# Varying a minibinder against ribosomal RNA large subunit methyltransferase H

Our target was ribosomal RNA large subunit methyltransferase H, from the Terrabacteria group.

Target sequence: MQLILLAVGRLKERYWREAQAEYAKRLSGTVQLEIREVEDEPAPDSASDAQRLAALDREASRLERHLRDRDGLVVLDIAGRMLSSEQWSGEYTRLLQSGFGRLVFIVGGSYGLHPRLLARADLRWSFGPATFPHQLARIMVLEQIYRGIRIASGAPYHK

Starting minibinder: SREFDLRSLGLGADVLLFLTELLSRKRDEARDVRGDEKEAEKYDRFARSTKKAYEEYVRRIEAAL

Predicted structure:
Amino acid sequence: MQLILLAVGRLKERYWREAQAEYAKRLSGTVQLEIREVEDEPAPDSASDAQRLAALDREASRLERHLRDRDGLVVLDIAGRMLSSEQWSGEYTRLLQSGFGRLVFIVGGSYGLHPRLLARADLRWSFGPATFPHQLARIMVLEQIYRGIRIASGAPYHK
Amino acid sequence: SREFDLRSLGLGADVLLFLTELLSRKRDEARDVRGDEKEAEKYDRFARSTKKAYEEYVRRIEAAL
């Protein structure tokens, strides 16, 4: 199964990019992972709700160009389902068995994701209500993917 | 809930510890292999900052237990 991490924006500092590369290397022994970025849409701190939604709409259009009809979508969303690592591993296994061509993990920018991407998701995944820097959150996704794969390979089927 | 908060903080702490170790290796490489003290100092500042963040996450976990 091919996995794609599809993220809005760039990692600002070299050390975040180095951390991402190290996690990608760790994962490459286990899955085929590709990391893609789309340009974020700048919006001022004083942006209205309408301006934020318009920015999210343009970002969603860029993200959608990477998506296929048979993709399984895992969307990072603070209002989504909070999962233990075991629960996440179970969802990962279910998605692998659902007939998708690829799994695409979508990580939004500072304002999150447009509602139409949330509505399209096969899983809306939350790391809980705590606020994390966006760069840290992206690395946390990679760590949880790795952990979920390790748990799945040790599932009760082998015991 | 408190259980999910602890789990999320633990994940963040693990990543921050990993990042601190990576930055420390980059600092040492810049200093010891390339002799680039300016770059070594930059990595050292980042390593200290991520270590402080890690320690804060650990303190928050401990306070919630």
């Amino acid at each position: 199964m091919q996995l794609i991490l599809l993220a809005v924006g760039r990692l600002k500092e070299r050390y975040w990019r180095e951390a991402q590369a190290e996690y990608a290397k760790r994962l490459s022994g286990t899955v085929q992972l590709e990391i893609r970025e789309v340009e974020d849409e700048p919006a001022p701190d004083s942006a209205s709700d309408a301006q934020r939604l318009a920015a999210l709409d343009r970002e969603a259009s860029r993200l959608e160009r990477h998506l296929r009809d048979r993709d399984g979508l895992v969307v990072l969303d603070i209002a989504g389902r909070m999962l233990s690592s075991e629960q996440w591993s179970g969802e990962y296994t279910r998605l692998l068995q659902s007939g998708f061509g690829r799994l695409v993990f979508i990580v939004g920018g500072s304002y999150g994701l447009h509602p139409r991407l949330l509505a399209r998701a096969d899983l809306r995944w939350s790391f809980g209500p705590a606020t994390f820097p966006h760069q840290l959150a992206r690395i946390m996704v990679l760590e949880q993917i790795y952990r979920g794969i390790r748990i799945a390979s040790g599932a009760p089927y082998h015991k | 809930s408190r259980e999910f908060d602890l789990r999320s903080l633990g994940l963040g702490a693990d990543v921050l510890l990993f990042l601190t170790e990576l930055l420390s290796r980059k600092r040492d490489e810049a200093r010891d292999v390339r002799g680039d003290e300016k770059e070594a100092e930059k990595y050292d500042r980042f390593a200290r900052s991520t270590k402080k963040a890690y320690e804060e996450y650990v303190r928050r976990i401990e306070a919630a237990l």

Every structure and binding effect described here was predicted by computation, and none was measured.

## Trial 1: L23Y

We began with L23Y, at a leucine in the binder's first helix that rested against target Tyr15. The replacement was computed to be strongly favorable and was kept. The new tyrosine lay against target Tyr15 and Glu18 and hydrogen-bonded to the backbone of Tyr15 and Ala19, probably anchoring the helix. Nearby contacts rearranged, and binder Lys42 gained a salt bridge to target Glu18.

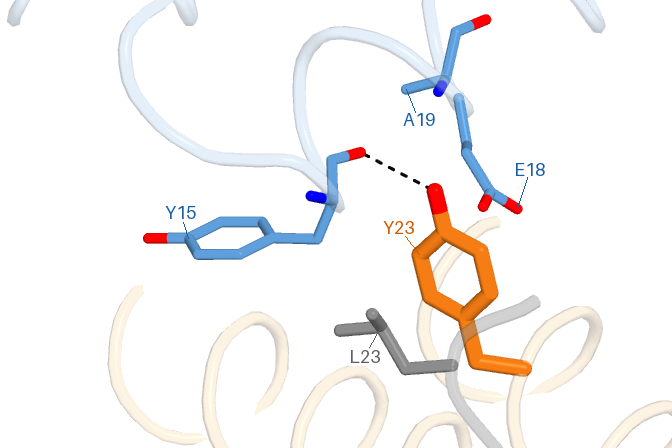
L23Y, with the old side chain gray, the new one orange, and target Tyr15, Glu18 and Ala19 blue. Dashes in these pictures mark polar contacts in a single prediction; the text counts only contacts that most of the models share.

## Trial 2: D14H and Y43N

Next came D14H and Y43N. Binder Asp14 had formed a salt bridge with target Arg147, and binder Tyr43, in the second helix, a hydrogen bond with target Glu18. The pair scored below the best design so far and was dropped. His14 hydrogen-bonded to target Glu143 instead, while Asn43 found no lasting partner. Either lost interaction could have mattered.

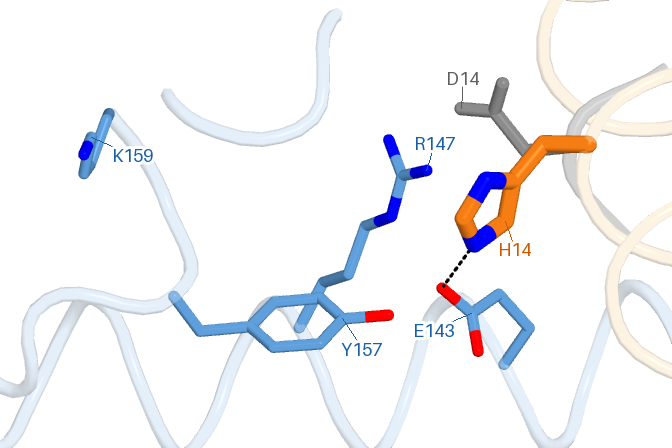
D14H with target Glu143, Arg147, Tyr157 and Lys159.

## Trial 3: K26R

K26R changed a first-helix lysine that by now had no consistent contact with the target. It scored about level with the best design so far, so lysine stayed. The arginine formed salt bridges with target Glu18 and Glu22, but binder Asp14 lost its own. Exposed charge pairs often barely repay the cost of shedding water, which may have applied here.

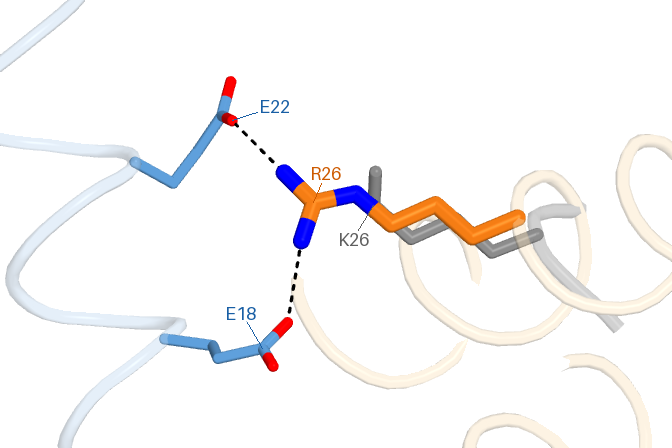
K26R with target Glu18 and Glu22.

## Trial 4: Y23F

Y23F removed the hydroxyl from binder Tyr23, which had hydrogen-bonded to the backbone of target Tyr15 and Ala19. This scored far below the best design so far, and tyrosine remained. The phenylalanine ring still met target Tyr15 and Glu18, but the hydrogen bonds were gone. We can infer that much of the tyrosine's value lay in its hydroxyl.

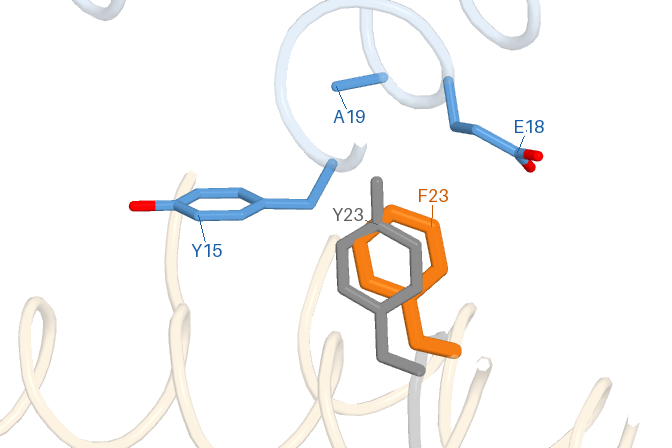
Y23F with target Tyr15, Glu18 and Ala19.

## Trial 5: G12L

G12L added a side chain where a first-helix glycine had just grazed target Met140. It was computed to be strongly unfavorable and was discarded. The leucine only brushed target Phe132 and Leu136, and the binder shifted, separating its Leu11 from target Glu143. Glycine had probably allowed a close approach that left no room for leucine.

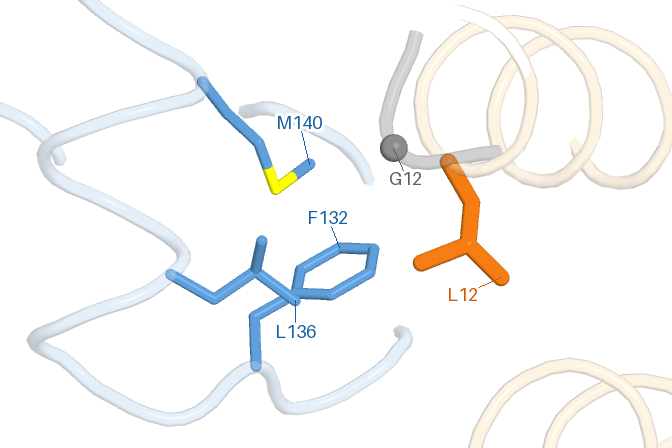
G12L with target Phe132, Leu136 and Met140.

## Trial 6: V15W and R60F

This trial combined V15W and R60F. Binder Val15 had nestled against target Ile139, Met140 and Glu143, while binder Arg60, in the second helix, skimmed target Thr131, Phe132 and Pro133. The variant scored far below the best design so far and was set aside. It could not be placed reliably on the target. Tryptophan may have overfilled the valine's space, although neither replacement was tested alone.

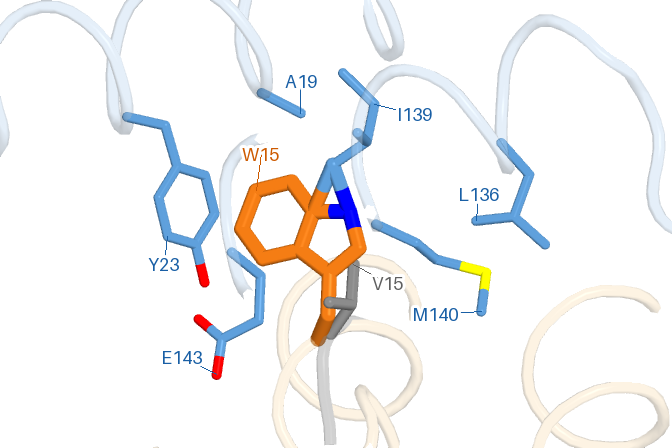
V15W with target residues including Ile139, Met140 and Glu143.

## Trial 7: L19W and F46M

L19W and F46M altered both helices. Binder Leu19 had touched target Ala19, and binder Phe46 had covered target Arg14, Tyr15 and Glu18. Together they were computed to be highly unfavorable, and neither was kept. With no dependable binding geometry, contacts could not explain the result. Crowding at position 19 and loss of the ring at 46 were both plausible.

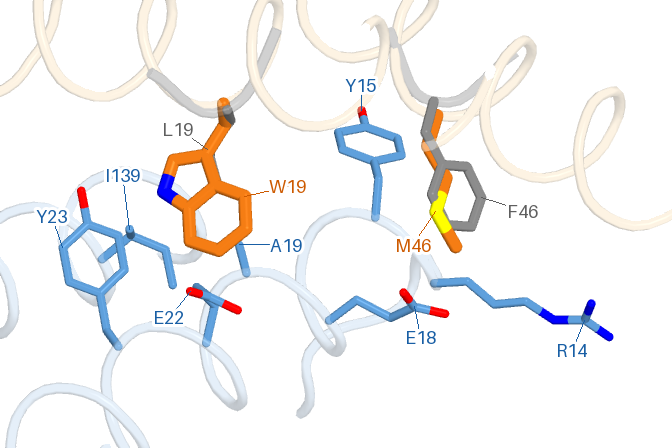
L19W and F46M laid onto the earlier design's pose, with target residues including Arg14, Tyr15, Glu18 and Ala19.

## Trial 8: L11R and F46K

L11R and F46K introduced two positive charges. Binder Leu11, in the first helix, had sat among target Phe127, Met140, Glu143 and Gln144, and binder Phe46 against target Arg14, Tyr15 and Glu18. The pair scored far below the best design so far and was dropped. Its position on the target was uncertain, perhaps because charged groups were poor substitutes for nonpolar packing.

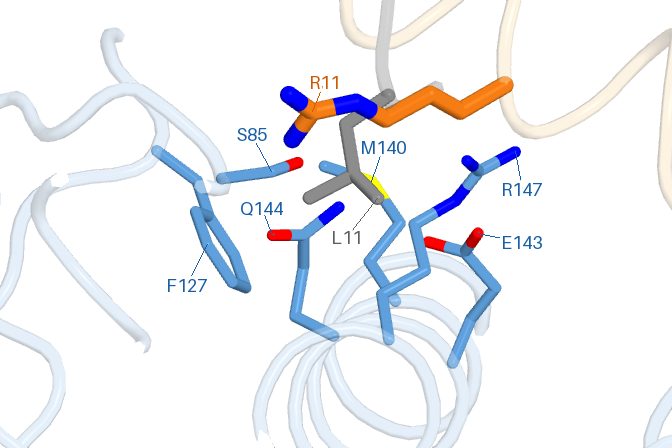
L11R with target residues including Phe127, Met140, Glu143 and Gln144.

## Trial 9: K42E and F46E

What about negative charges? K42E and F46E replaced the binder lysine paired with target Glu18 and the ring lying on target Arg14, Tyr15 and Glu18. The combination was computed to be very unfavorable and went no further. No trustworthy complex emerged. Both glutamates may have repelled target Glu18, but their effects could not be separated.

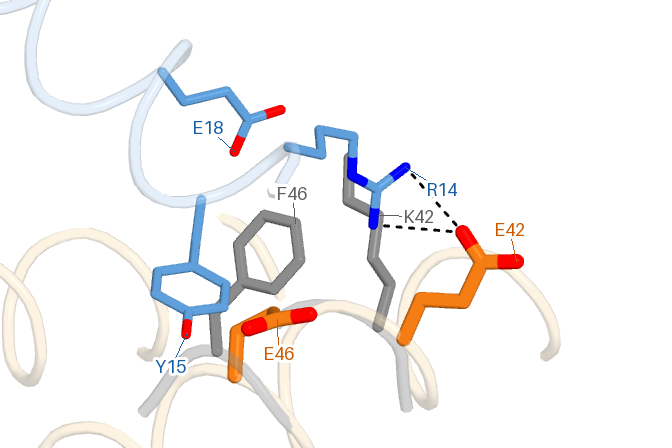
K42E and F46E with target Arg14, Tyr15 and Glu18.

## Trial 10: D5L

Near the start of the first helix, D5L replaced an aspartate that leaned on target Met82. It scored above the best design so far and was carried forward. Leu5 settled against target Pro129 and Ala130, and binder Ser8 gained a hydrogen bond to the backbone of that alanine, although binder Leu11 lost touch with target Met140, Glu143 and Gln144. A nonpolar side chain apparently suited this loop better than a carboxylate.

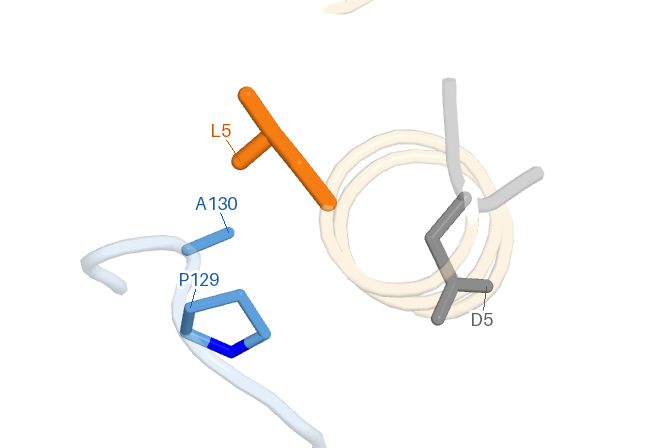
D5L, with the old binder laid onto the new pose, beside target Pro129 and Ala130.

## Trial 11: R7W

R7W replaced a first-helix arginine that now contacted target Met82. The change was computed to be roughly neutral and was not adopted. Tryptophan reached target Ser84 and Ser85, but binder Ser8 lost its hydrogen bond to target Ala130, so gains and losses may have cancelled.

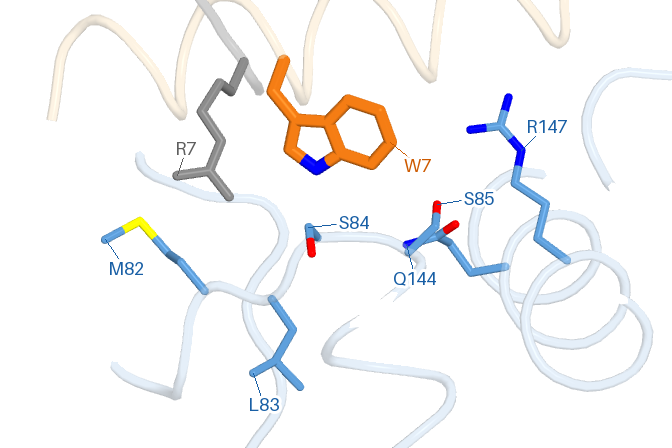
R7W with target residues including Met82, Ser84 and Ser85.

## Trial 12: R45K and F46Y

Back on the second helix came R45K and F46Y. Binder Arg45 had no regular partner, whereas Phe46 lay across target Arg14, Tyr15 and Glu18. The variant scored on a par with the best design so far, which stayed unchanged. Lys45 remained unengaged, and Tyr46 preserved the packing while adding a hydrogen bond to target Glu18. The ring seemed to matter more than the extra bond.

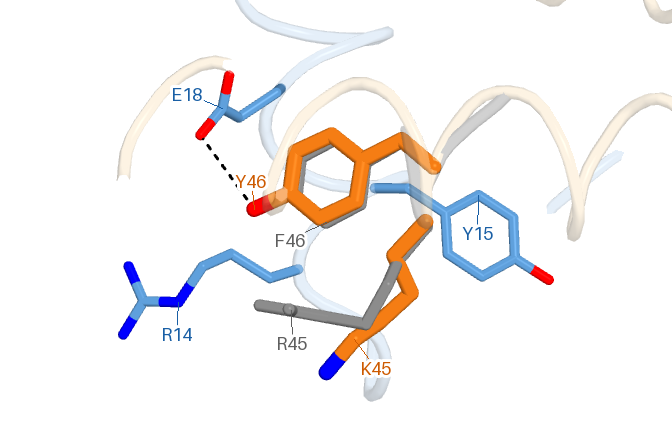
R45K and F46Y with target Arg14, Tyr15 and Glu18.

## Trial 13: L11R

L11R then returned alone, at a leucine now resting on target Phe127. It scored below the best design so far, so leucine was retained. The arginine hydrogen-bonded to the backbone of target Leu83 and touched Met140 and Gln144. Those new contacts probably did not pay for partly burying a charge.

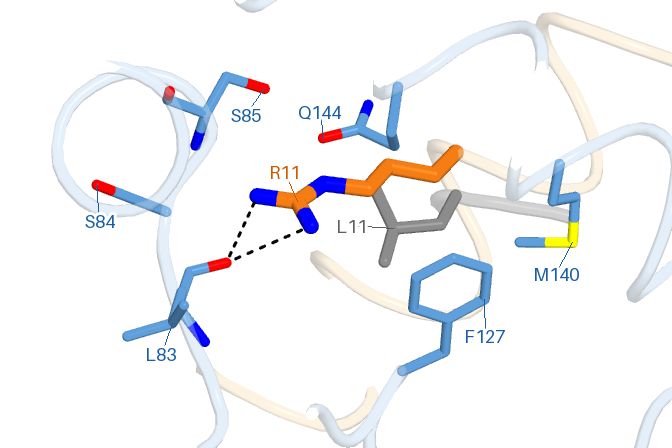
L11R with target residues including Leu83, Phe127, Met140 and Gln144.

## Trial 14: F46K

F46K also came alone, replacing the binder ring that met target Arg14, Tyr15 and Glu18. It was computed to be strongly unfavorable and was rejected. This single replacement was enough to leave the binder without a reliable placement. Loss of aromatic packing was the likely cause, and may also have contributed in trials 7, 8 and 9.

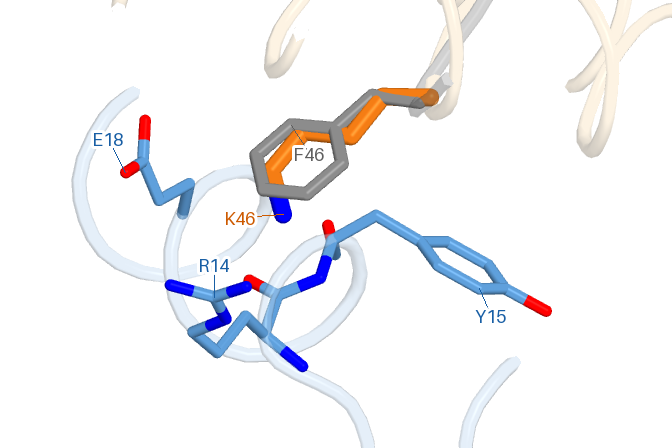
F46K laid onto the earlier design's pose, with target Arg14, Tyr15 and Glu18.

## Trial 15: F4A and A53I

F4A trimmed a first-helix ring that touched target Met82 and Pro129, while A53I enlarged a second-helix alanine with no persistent target contact. The pair scored above the best design so far, and both were kept. Ala4 still met target Pro129, and Ile53 reached target Trp16. That new nonpolar contact offered a plausible explanation, but the trial did not isolate it.

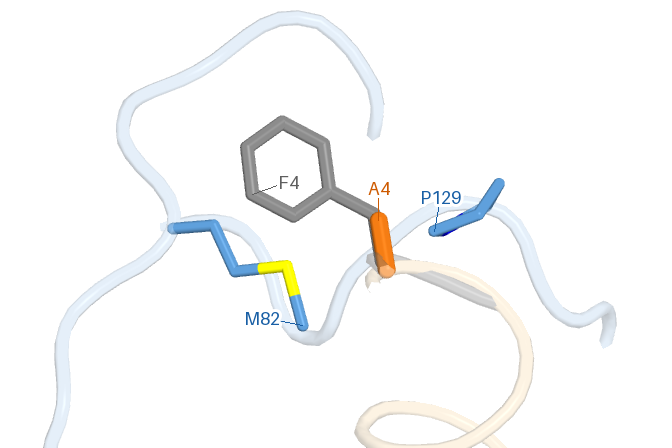
F4A with target Met82 and Pro129.

## Trial 16: A4L

A4L enlarged the binder alanine beside target Pro129. It scored about even with the best design so far, and alanine stayed. Leucine touched both target Met82 and Pro129, suggesting that reaching Met82 from this position added little.

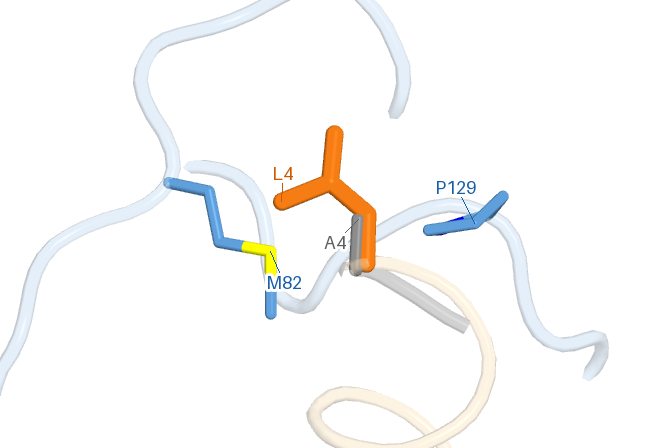
A4L with target Met82 and Pro129.

## The best design and what the target wanted

The best design overall came from trial 15. It carried F4A, D5L, L23Y and A53I, scored far above the start, and had a confidently predicted interface.

Final sequence: SREALLRSLGLGADVLLFLTELYSRKRDEARDVRGDEKEAEKYDRFARSTKKIYEEYVRRIEAAL

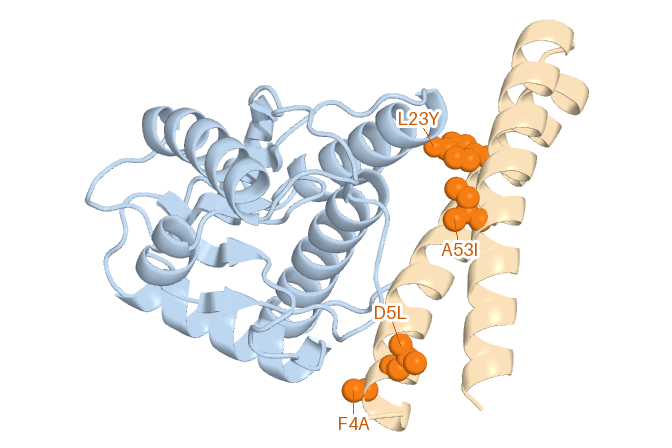
The whole final complex, with the target pale blue, the binder pale orange, and side chains that differ from the start as orange spheres.

So what did the predictions favor? Around target Tyr15 and Glu18, they favored a tyrosine at binder position 23, able to hydrogen-bond to the target backbone, and an aromatic ring at 46, either phenylalanine or tyrosine. Along the target loop from Phe127 to Ala130, they preferred leucines at binder positions 5 and 11, with Ser8 supplying hydrogen bonds between them. Binder Ile53, against target Trp16, was favored together with Ala4, where leucine served about equally well. Binder Val15 and Leu19 provided nonpolar packing on the target's helices, and binder Lys42 and Tyr43 engaged target Glu18, though these four were only changed alongside other positions.

The predictions argued against bulk at binder Gly12, positive charge at 11 or 46 and, less certainly, tryptophan at 15 or 19 or acidic side chains facing target Glu18. Extra contacts at positions 4, 7 and 26 brought no clear gain. Predicted binding was best served by side chains that fitted the available space and by a well-placed hydroxyl reaching the target's backbone.